# Editing a nanobody against YbeY

The target is the endoribonuclease YbeY from Alcanivorax borkumensis: MNGIPTPTVDIQWASDAPDAPDETHLCEWVRHAAIAAGGVVGDITLRIVDEEEIRTLNRDYRDKDAPTNVLSFPFEMPEGLPEGAMDPLVGDIIICAAVVRREANEQHKPLVAHWAHMVTHGVLHLLGYDHIDDDDAIVMETLEIRALGELGFPDPYSPAQQESQAQPENTELNP

The starting nanobody is: EVQLVESGGGVVQPGGSLRLSCVASRITISILPAAWYRQTPGNQRDWLATILSNGRIIYADSVKGRFTVSRDNAKNTVYLQMNSLRPEDTALYYCRDDIKEYWGQGTLVTVSS

Here is the predicted structure of the unmutated complex.
């Protein structure tokens, strides 16, 4: 890559999501969020799933038997893998289109803006950011606001939006 | 309880083939990355291969071209097809879920004349 490493993004459509953003926008938002977080080299997979699949993953890997909007699974290099033996990998982001749609409606947000937020949120979690305590939340949310603002989206944490905001969830608390 | 169960091990002559299976319960091994390892007596576990969420498979140099990984999403199962087996492939073979870092109990492969 020509001097600045950028993530390679693979989109997996495991659900019918006709009102989701197209792959060009999804890939752009993943790359933009990664760059905003200081840049990353490696593959990122974004999988669009239904409520049943994300509920199963949330239950199995987060001990929460409920649907959620987004899950992030960082890839851990195997012990004993020789350095340079494979292209860098960042991990997997799982987004449930039905939950994103429902939350956008409930929060009175444009659907596209909520998608951009969830993608950005998922990328930051994949890169090791979280918002469990107040200090970590400030760092992560500041990056999200900046990345989304550069894409032309409003601050998802503004006071008017906080009154109706469903939290982006969030079992990304695991390292 | 989370379980990873390897099977398909046994005794085989040099040049022979075996197919190992790893069946998971209470975790989703068919979507997220999973790996195969082996351990010879007195040594640490050696990584052999990883299958990624996008279906790409990465092999250690020692088994590339002889071993093949595949996966059956409907059965939550990962396979290791081992061809052209050599005596140095004798080991206890493990599958691993890379996300929760769970290991199976292993299945023994013995390659001897």
């Amino acid at each position: 890559m020509n001097g600045i490493p950028t993530p390679t993004v693979d989109i997996q459509w495991a659900s019918d999501a006709p009102d989701a953003p197209d792959e060009t926008h999804l890939c752009e938002w993943v790359r933009h969020a990664a760059i905003a977080a200081g840049g990353v080299v490696g593959d990122i997979t974004l999988r669009i799933v239904d409520e049943e699949e994300i509920r199963t993953l949330n239950r199995d890997y987060r001990d929460k038997d409920a649907p959620t909007n987004v899950l992030s699974f960082p890839f851990e290099m195997p012990e004993g893998l020789p350095e340079g033996a494979m292209d860098p990998l960042v991990g997997d982001i799982i987004i449930c289109a039905a939950v994103v749609r429902r939350e956008a409606n409930e929060q009175h947000k444009p659907l596209v803006a909520h998608w951009a937020h969830m993608v950005t949120h998922g990328v930051l979690h994949l890169l090791g950011y979280d918002h469990i305590d107040d200090d970590d939340a400030i760092v992560m949310e500041t990056l999200e606001i900046r990345a989304l603002g550069e894409l032309g989206f409003p601050d998802p944490y503004s006071p008017a939006q906080q009154e109706s905001q469903a939290q982006p969830e969030n079992t990304e608390l695991n390292p | 309880e989370v379980q990873l169960v390897e099977s398909g091990g046994g005794v085989v002559q040099p040049g022979g083939s075996l197919r190992l299976s790893c069946v998971a319960s209470r975790i989703t091994i068919s979507i997220l990355p999973a790996a195969w390892y082996r351990q010879t007596p007195g040594n640490q576990r050696d990584w052999l291969a990883t299958i990624l969420s996008n279906g790409r498979i990465i092999y250690a140099d020692s088994v590339k071209g002889r071993f093949t990984v595949s996966r059956d999403n409907a059965k939550n199962t990962v396979y290791l097809q081992m061809n052209s087996l050599r005596p140095e492939d004798t080991a206890l073979y493990y599958c691993r879920d890379d996300i929760k870092e769970y290991w199976g109990q292993g299945t023994l492969v013995t390659v001897s004349s």

The site spans a helical stretch of the target (E53 to Y61), strands carrying Q12, R47, F73 and D92, and a loop from F75 to L89. It mixes greasy side chains with acidic ones. The binder's CDR1 and CDR3 gather around target Y61, while CDR2 faces the strands and loop.

Every structure and binding verdict here comes from computation, with nothing measured in a lab. Numbering is sequential along each chain, with no antibody scheme. Edits are always in the binder, and each candidate is built from and compared with the best design so far.

## R26L/D98Y

Q: What happens when charges in CDR1 and CDR3 give way to R26L/D98Y?

A: The pair is predicted to be tolerated. Position 26 only grazes target D60 either way. D98 merely brushes target F75, whereas Y98 rests against F75 and P78, but the added contact brings no clear gain. The starting design stays.

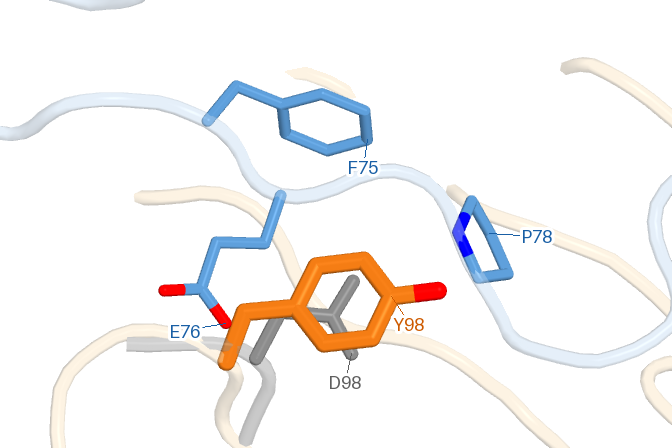
D98Y beside target F75, E76 and P78, with the old side chain gray, the new one orange and the target's residues blue. The close-ups each come from a single predicted structure, whose polar contacts are dashed; the text counts only contacts that most of the models share.

## I27R/N54S

Q: How does I27R/N54S, in CDR1 and CDR2, fare?

A: It is predicted to be tolerated, and is not kept. R27 loses the isoleucine's snug contact with target Y61, and binder T28 loses its backbone hydrogen bond there. S54, like N54, skims target D10, Q12 and T45. Neither position seems to demand its original side chain.

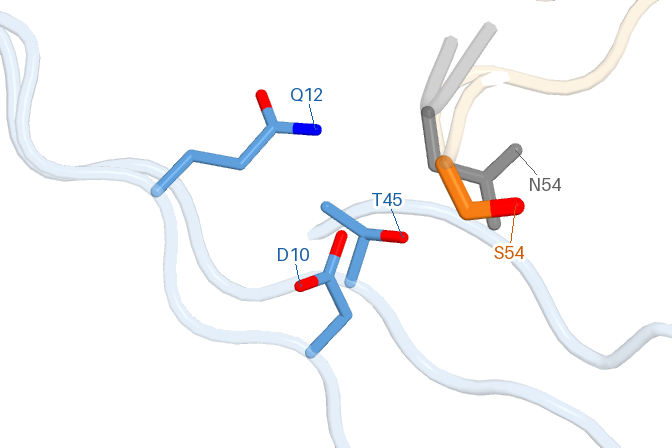
N54S near target D10, Q12 and T45.

## R26G/I99L

Q: Does R26G/I99L, in CDR1 and CDR3, change anything?

A: The prediction is that both edits together are tolerated. Glycine removes a side chain that has little contact with target D60 at this stage. L99 keeps the isoleucine's hold on target Y61 but slips off F73. Neither edit is carried forward.

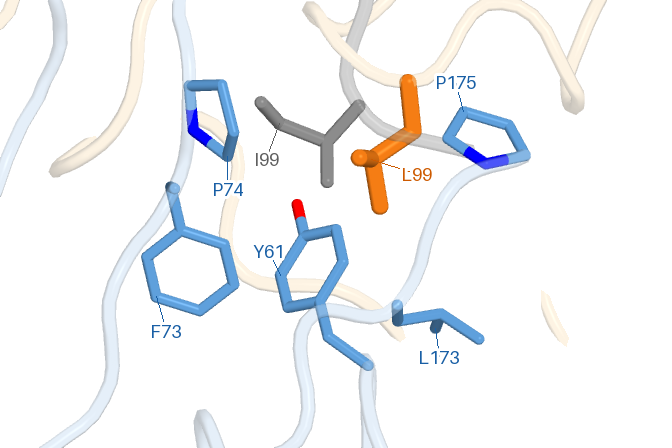
I99L with target Y61, F73, P74, L173 and P175.

## L32A/D97L

Q: What about L32A in CDR1 with D97L in CDR3?

A: This candidate is predicted to be tolerated, so the start remains the best design so far. A32 gives up the leucine's packing against target Y61, F73 and D92, and L97 drops a hydrogen bond to Y61. Binder T28 and I31 find new contacts along the target helix, which may compensate.

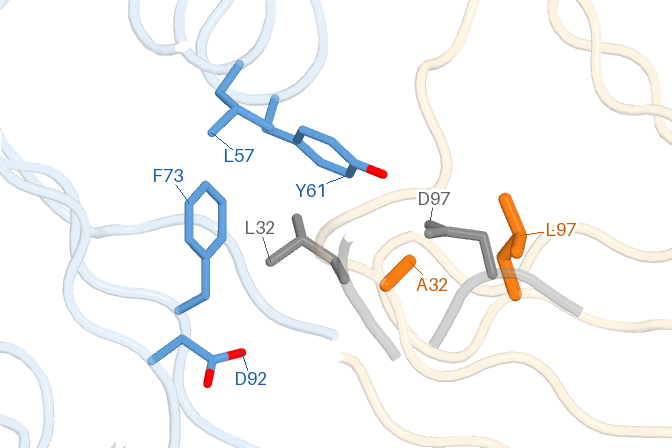
L32A and D97L with target L57, Y61, F73 and D92.

## D98E/E101K

Q: How do two CDR3 edits, D98E/E101K, compare?

A: They are predicted to be advantageous, and both are carried forward. E101 has no stable partner, but K101 hydrogen-bonds to the backbone of target E76. E98 only brushes target P78. Binder R26 also gains a salt bridge to target D60, while nearing the like-charged R59. Replacing an acid with lysine plausibly suits this acidic target, though neither edit is tested alone.

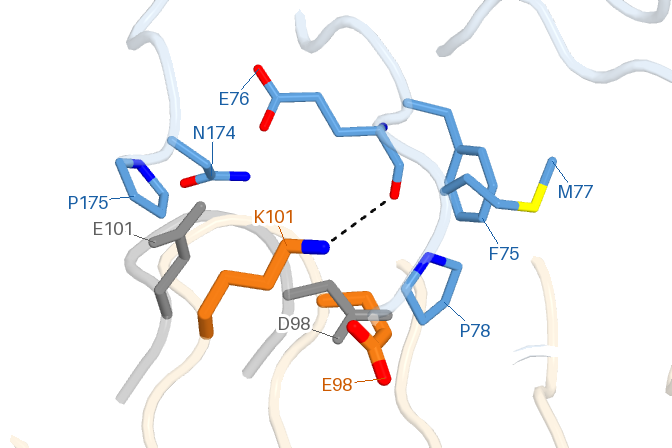
E101K and D98E near target F75, E76, M77 and P78.

## T50A/E98L

Q: What does T50A in CDR2 do alongside E98L in CDR3?

A: The combination is predicted to be damaging and is dropped. A50 loses the threonine's light touch on target P78 and M86, and binder R56 loses its salt bridge to target D87. L98 settles against target F75 and P78, but, as with Y98, covering that patch comes with no overall gain.

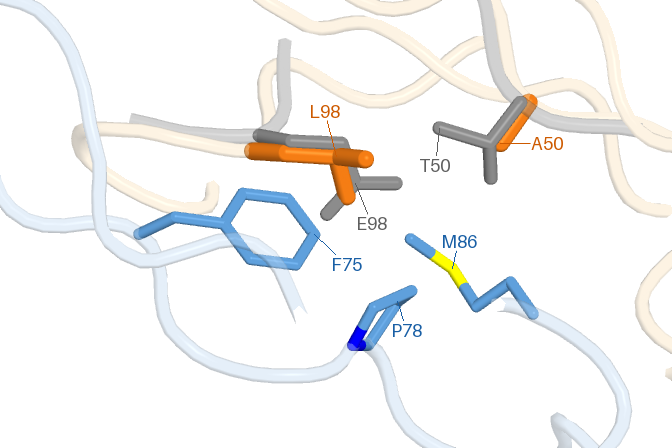
E98L and T50A with target F75, P78 and M86.

## I58Y

Q: What is the effect of I58Y alone, in CDR2?

A: I58Y is predicted to be advantageous and joins the best design so far. Isoleucine leans on target M86. Tyrosine keeps that contact, extends to D87 and hydrogen-bonds to it. A ring tipped with a hydroxyl seems well matched to a greasy residue beside an acid.

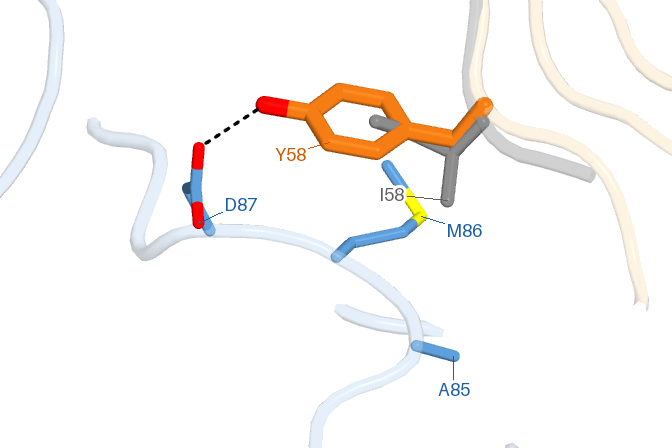
I58Y with target A85, M86 and D87.

## L32R

Q: How does the single CDR1 edit L32R fare?

A: It is predicted to be severely damaging, and leucine stays. L32 nestles among target L57, Y61 and F73. Arginine keeps Y61 and F73, loses L57 and forms a salt bridge with target D92. Burying a long, charged side chain here probably costs more than the bridge repays, which fits the earlier tolerance of a small, neutral alanine.

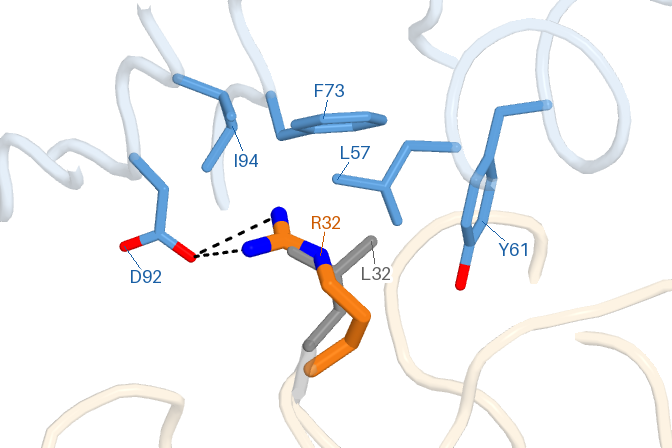
L32R among target L57, Y61, F73, D92 and I94.

## R96F/I99L

Q: What follows from R96F/I99L in CDR3?

A: This pair is predicted to be damaging and is set aside. R96 grazes target P78, while F96 finds no lasting contact. L99 meets target Y61 and F73 just as isoleucine does, but binder K101 loses its bond to target E76. Since I99L is tolerated in an earlier pairing, R96F is the likelier cause.

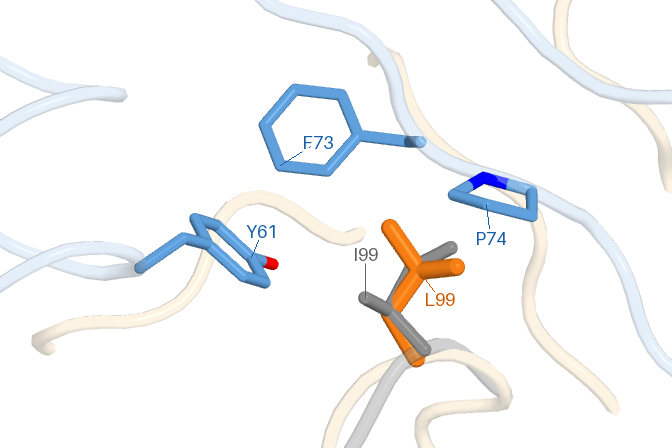
I99L with target Y61, F73 and P74.

## T28N/K100W

Q: Where does T28N/K100W, in CDR1 and CDR3, leave the design?

A: About where it was: the edits are predicted to be tolerated and are not kept. N28 preserves the threonine's contact with target L57 and backbone hydrogen bond to Y61. W100 still lies against Y61, trading the lysine's bond to the target D60 backbone for contact with L173, N174 and P175. That target tail may be too mobile to offer much.

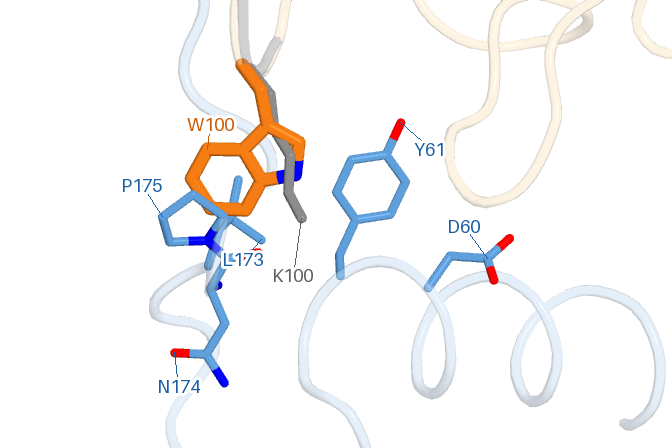
K100W with target D60, Y61, L173, N174 and P175.

## D97V/I99F

Q: How does CDR3 take D97V/I99F?

A: The edits are predicted to be strongly damaging, and are discarded. V97 sits closer against target Y61 than the aspartate does, and F99 adds target P74 to Y61 and F73. Binder K101 again loses its bond to target E76. The extra packing does not explain so large a drop; a bulky ring or a branched valine may distort the loop.

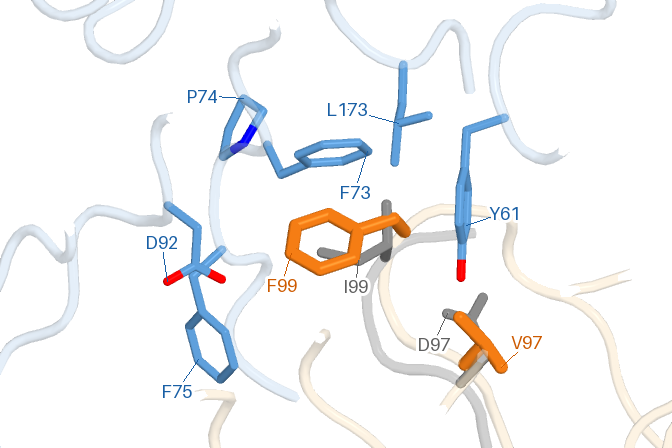
I99F and D97V near target Y61, F73, P74, F75 and D92.

## I31F/L52I

Q: What comes of I31F in CDR1 with L52I in CDR2?

A: Together they are predicted to be advantageous, and both are retained. I31 touches target R47 and E53, whereas F31 spans R47, L57 and I94. I52 meets target L89 as the leucine does, and binder S53 gains contact with target T45. The ring's reach into a hydrophobic patch is a plausible explanation, but the credit cannot be split.

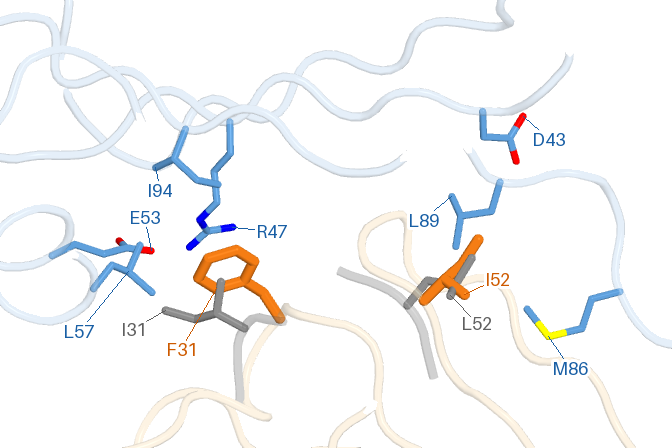
I31F and L52I with target R47, E53, L57, L89 and I94.

## P33N

Q: What does P33N do in CDR1?

A: The edit is predicted to be damaging, so proline stays. N33 keeps the contact with target F75 and adds a hydrogen bond to the E76 backbone. Further along CDR1, however, R26 loses its salt bridge to target D60 and T28 leaves target L57. Proline's rigidity may hold this loop in place.

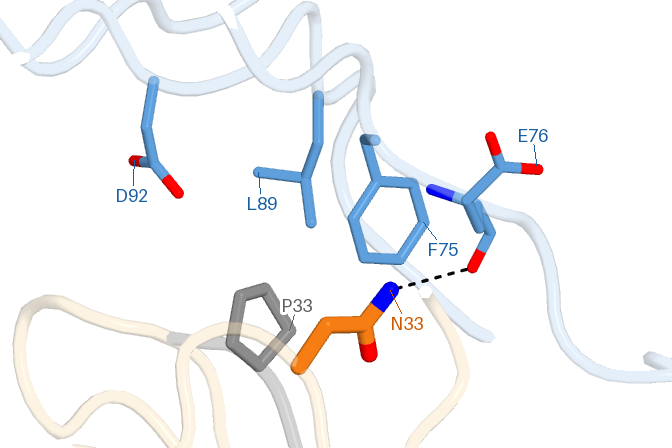
P33N with target F75, E76, L89 and D92.

## F31L/R56Y

Q: How does F31L/R56Y, in CDR1 and CDR2, compare?

A: It is predicted to be damaging, and neither edit survives. L31 reaches only target E53, abandoning the ring's contacts with R47, L57 and I94. Y56 gives up the arginine's salt bridge to target D87 and gains no steady partner. Either loss could account for the decline.

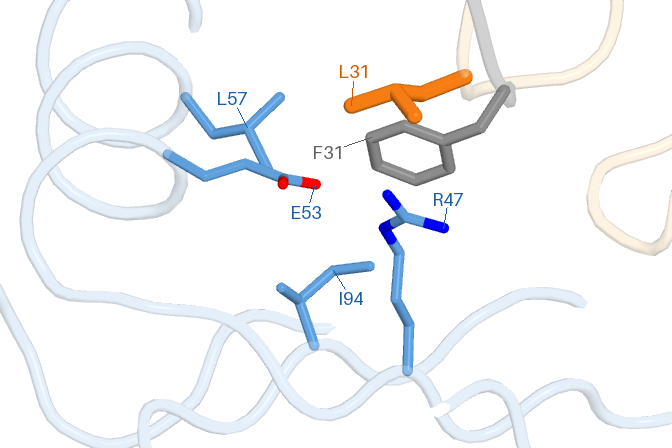
F31L with target R47, E53, L57 and I94.

## I52L/S53D

Q: What happens with I52L/S53D in CDR2?

A: This candidate is predicted to be heavily damaging and is rejected. Beforehand, I52 rests on target L89, while S53 touches target T45 and hydrogen-bonds to D92 and, through its backbone, to Q12. Afterward, the binder cannot be placed reliably, so its new contacts are unknown. Leucine at 52 appears in earlier well-placed designs, which points to D53, probably repelled by target D92.

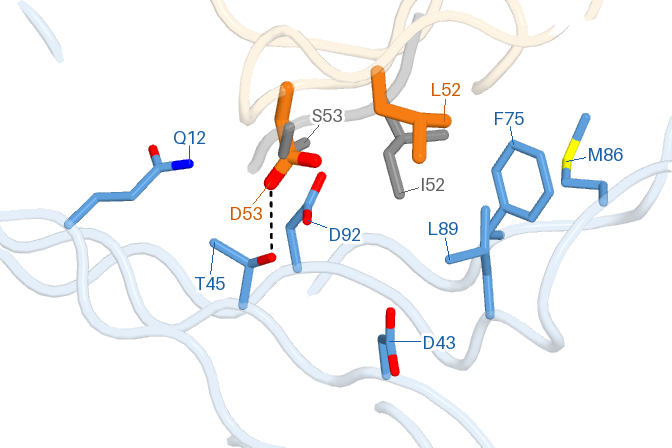
S53D and I52L near target Q12, D43, T45, L89 and D92.

## The resulting design

The best design overall carries I31F/L52I/I58Y/D98E/E101K: EVQLVESGGGVVQPGGSLRLSCVASRITISFLPAAWYRQTPGNQRDWLATIISNGRIYYADSVKGRFTVSRDNAKNTVYLQMNSLRPEDTALYYCRDEIKKYWGQGTLVTVSS

It is predicted to be highly advantageous relative to the start, and its interface is modelled with confidence.

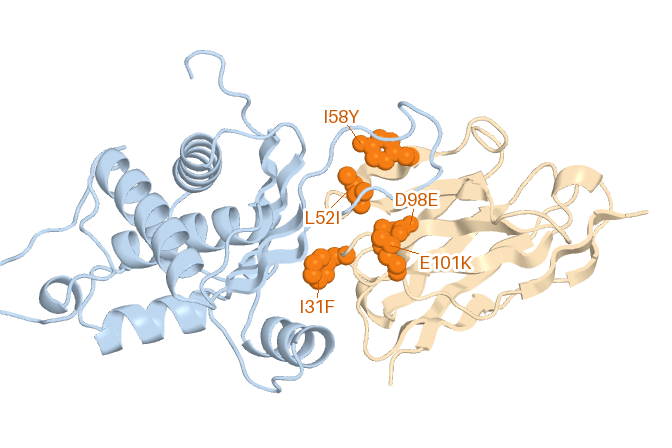
The whole final complex, with the target pale blue, the binder pale orange and side chains that differ from the start as orange spheres.

## What this target wants

The predictions favor a hydrophobic center. Binder F31 covers target R47, L57 and I94, L32 and I99 meet target Y61 and F73, and P33 rests on target F75. That suggests an aromatic at 31, an uncharged aliphatic at 32, proline at 33 and a medium-sized aliphatic at 99, with another at 52 for target L89.

Around that center, they favor partners for the target's acidic residues: a small hydroxyl at binder 53 for D92, R56 and Y58 for D87, and K101 for the E76 backbone. Only Y58 and P33, along with L32, are backed by single edits; the other preferences are inferred from pairs. Binder positions 26, 27, 28, 54 and 100 look more forgiving.

The predictions disfavor arginine at 32, asparagine at 33 and, with less certain blame, an acid at 53 or phenylalanine at 96 or 99. Added contact is a poor guide by itself, since a new salt bridge, a new hydrogen bond and extra packing each turn up in candidates predicted to bind worse.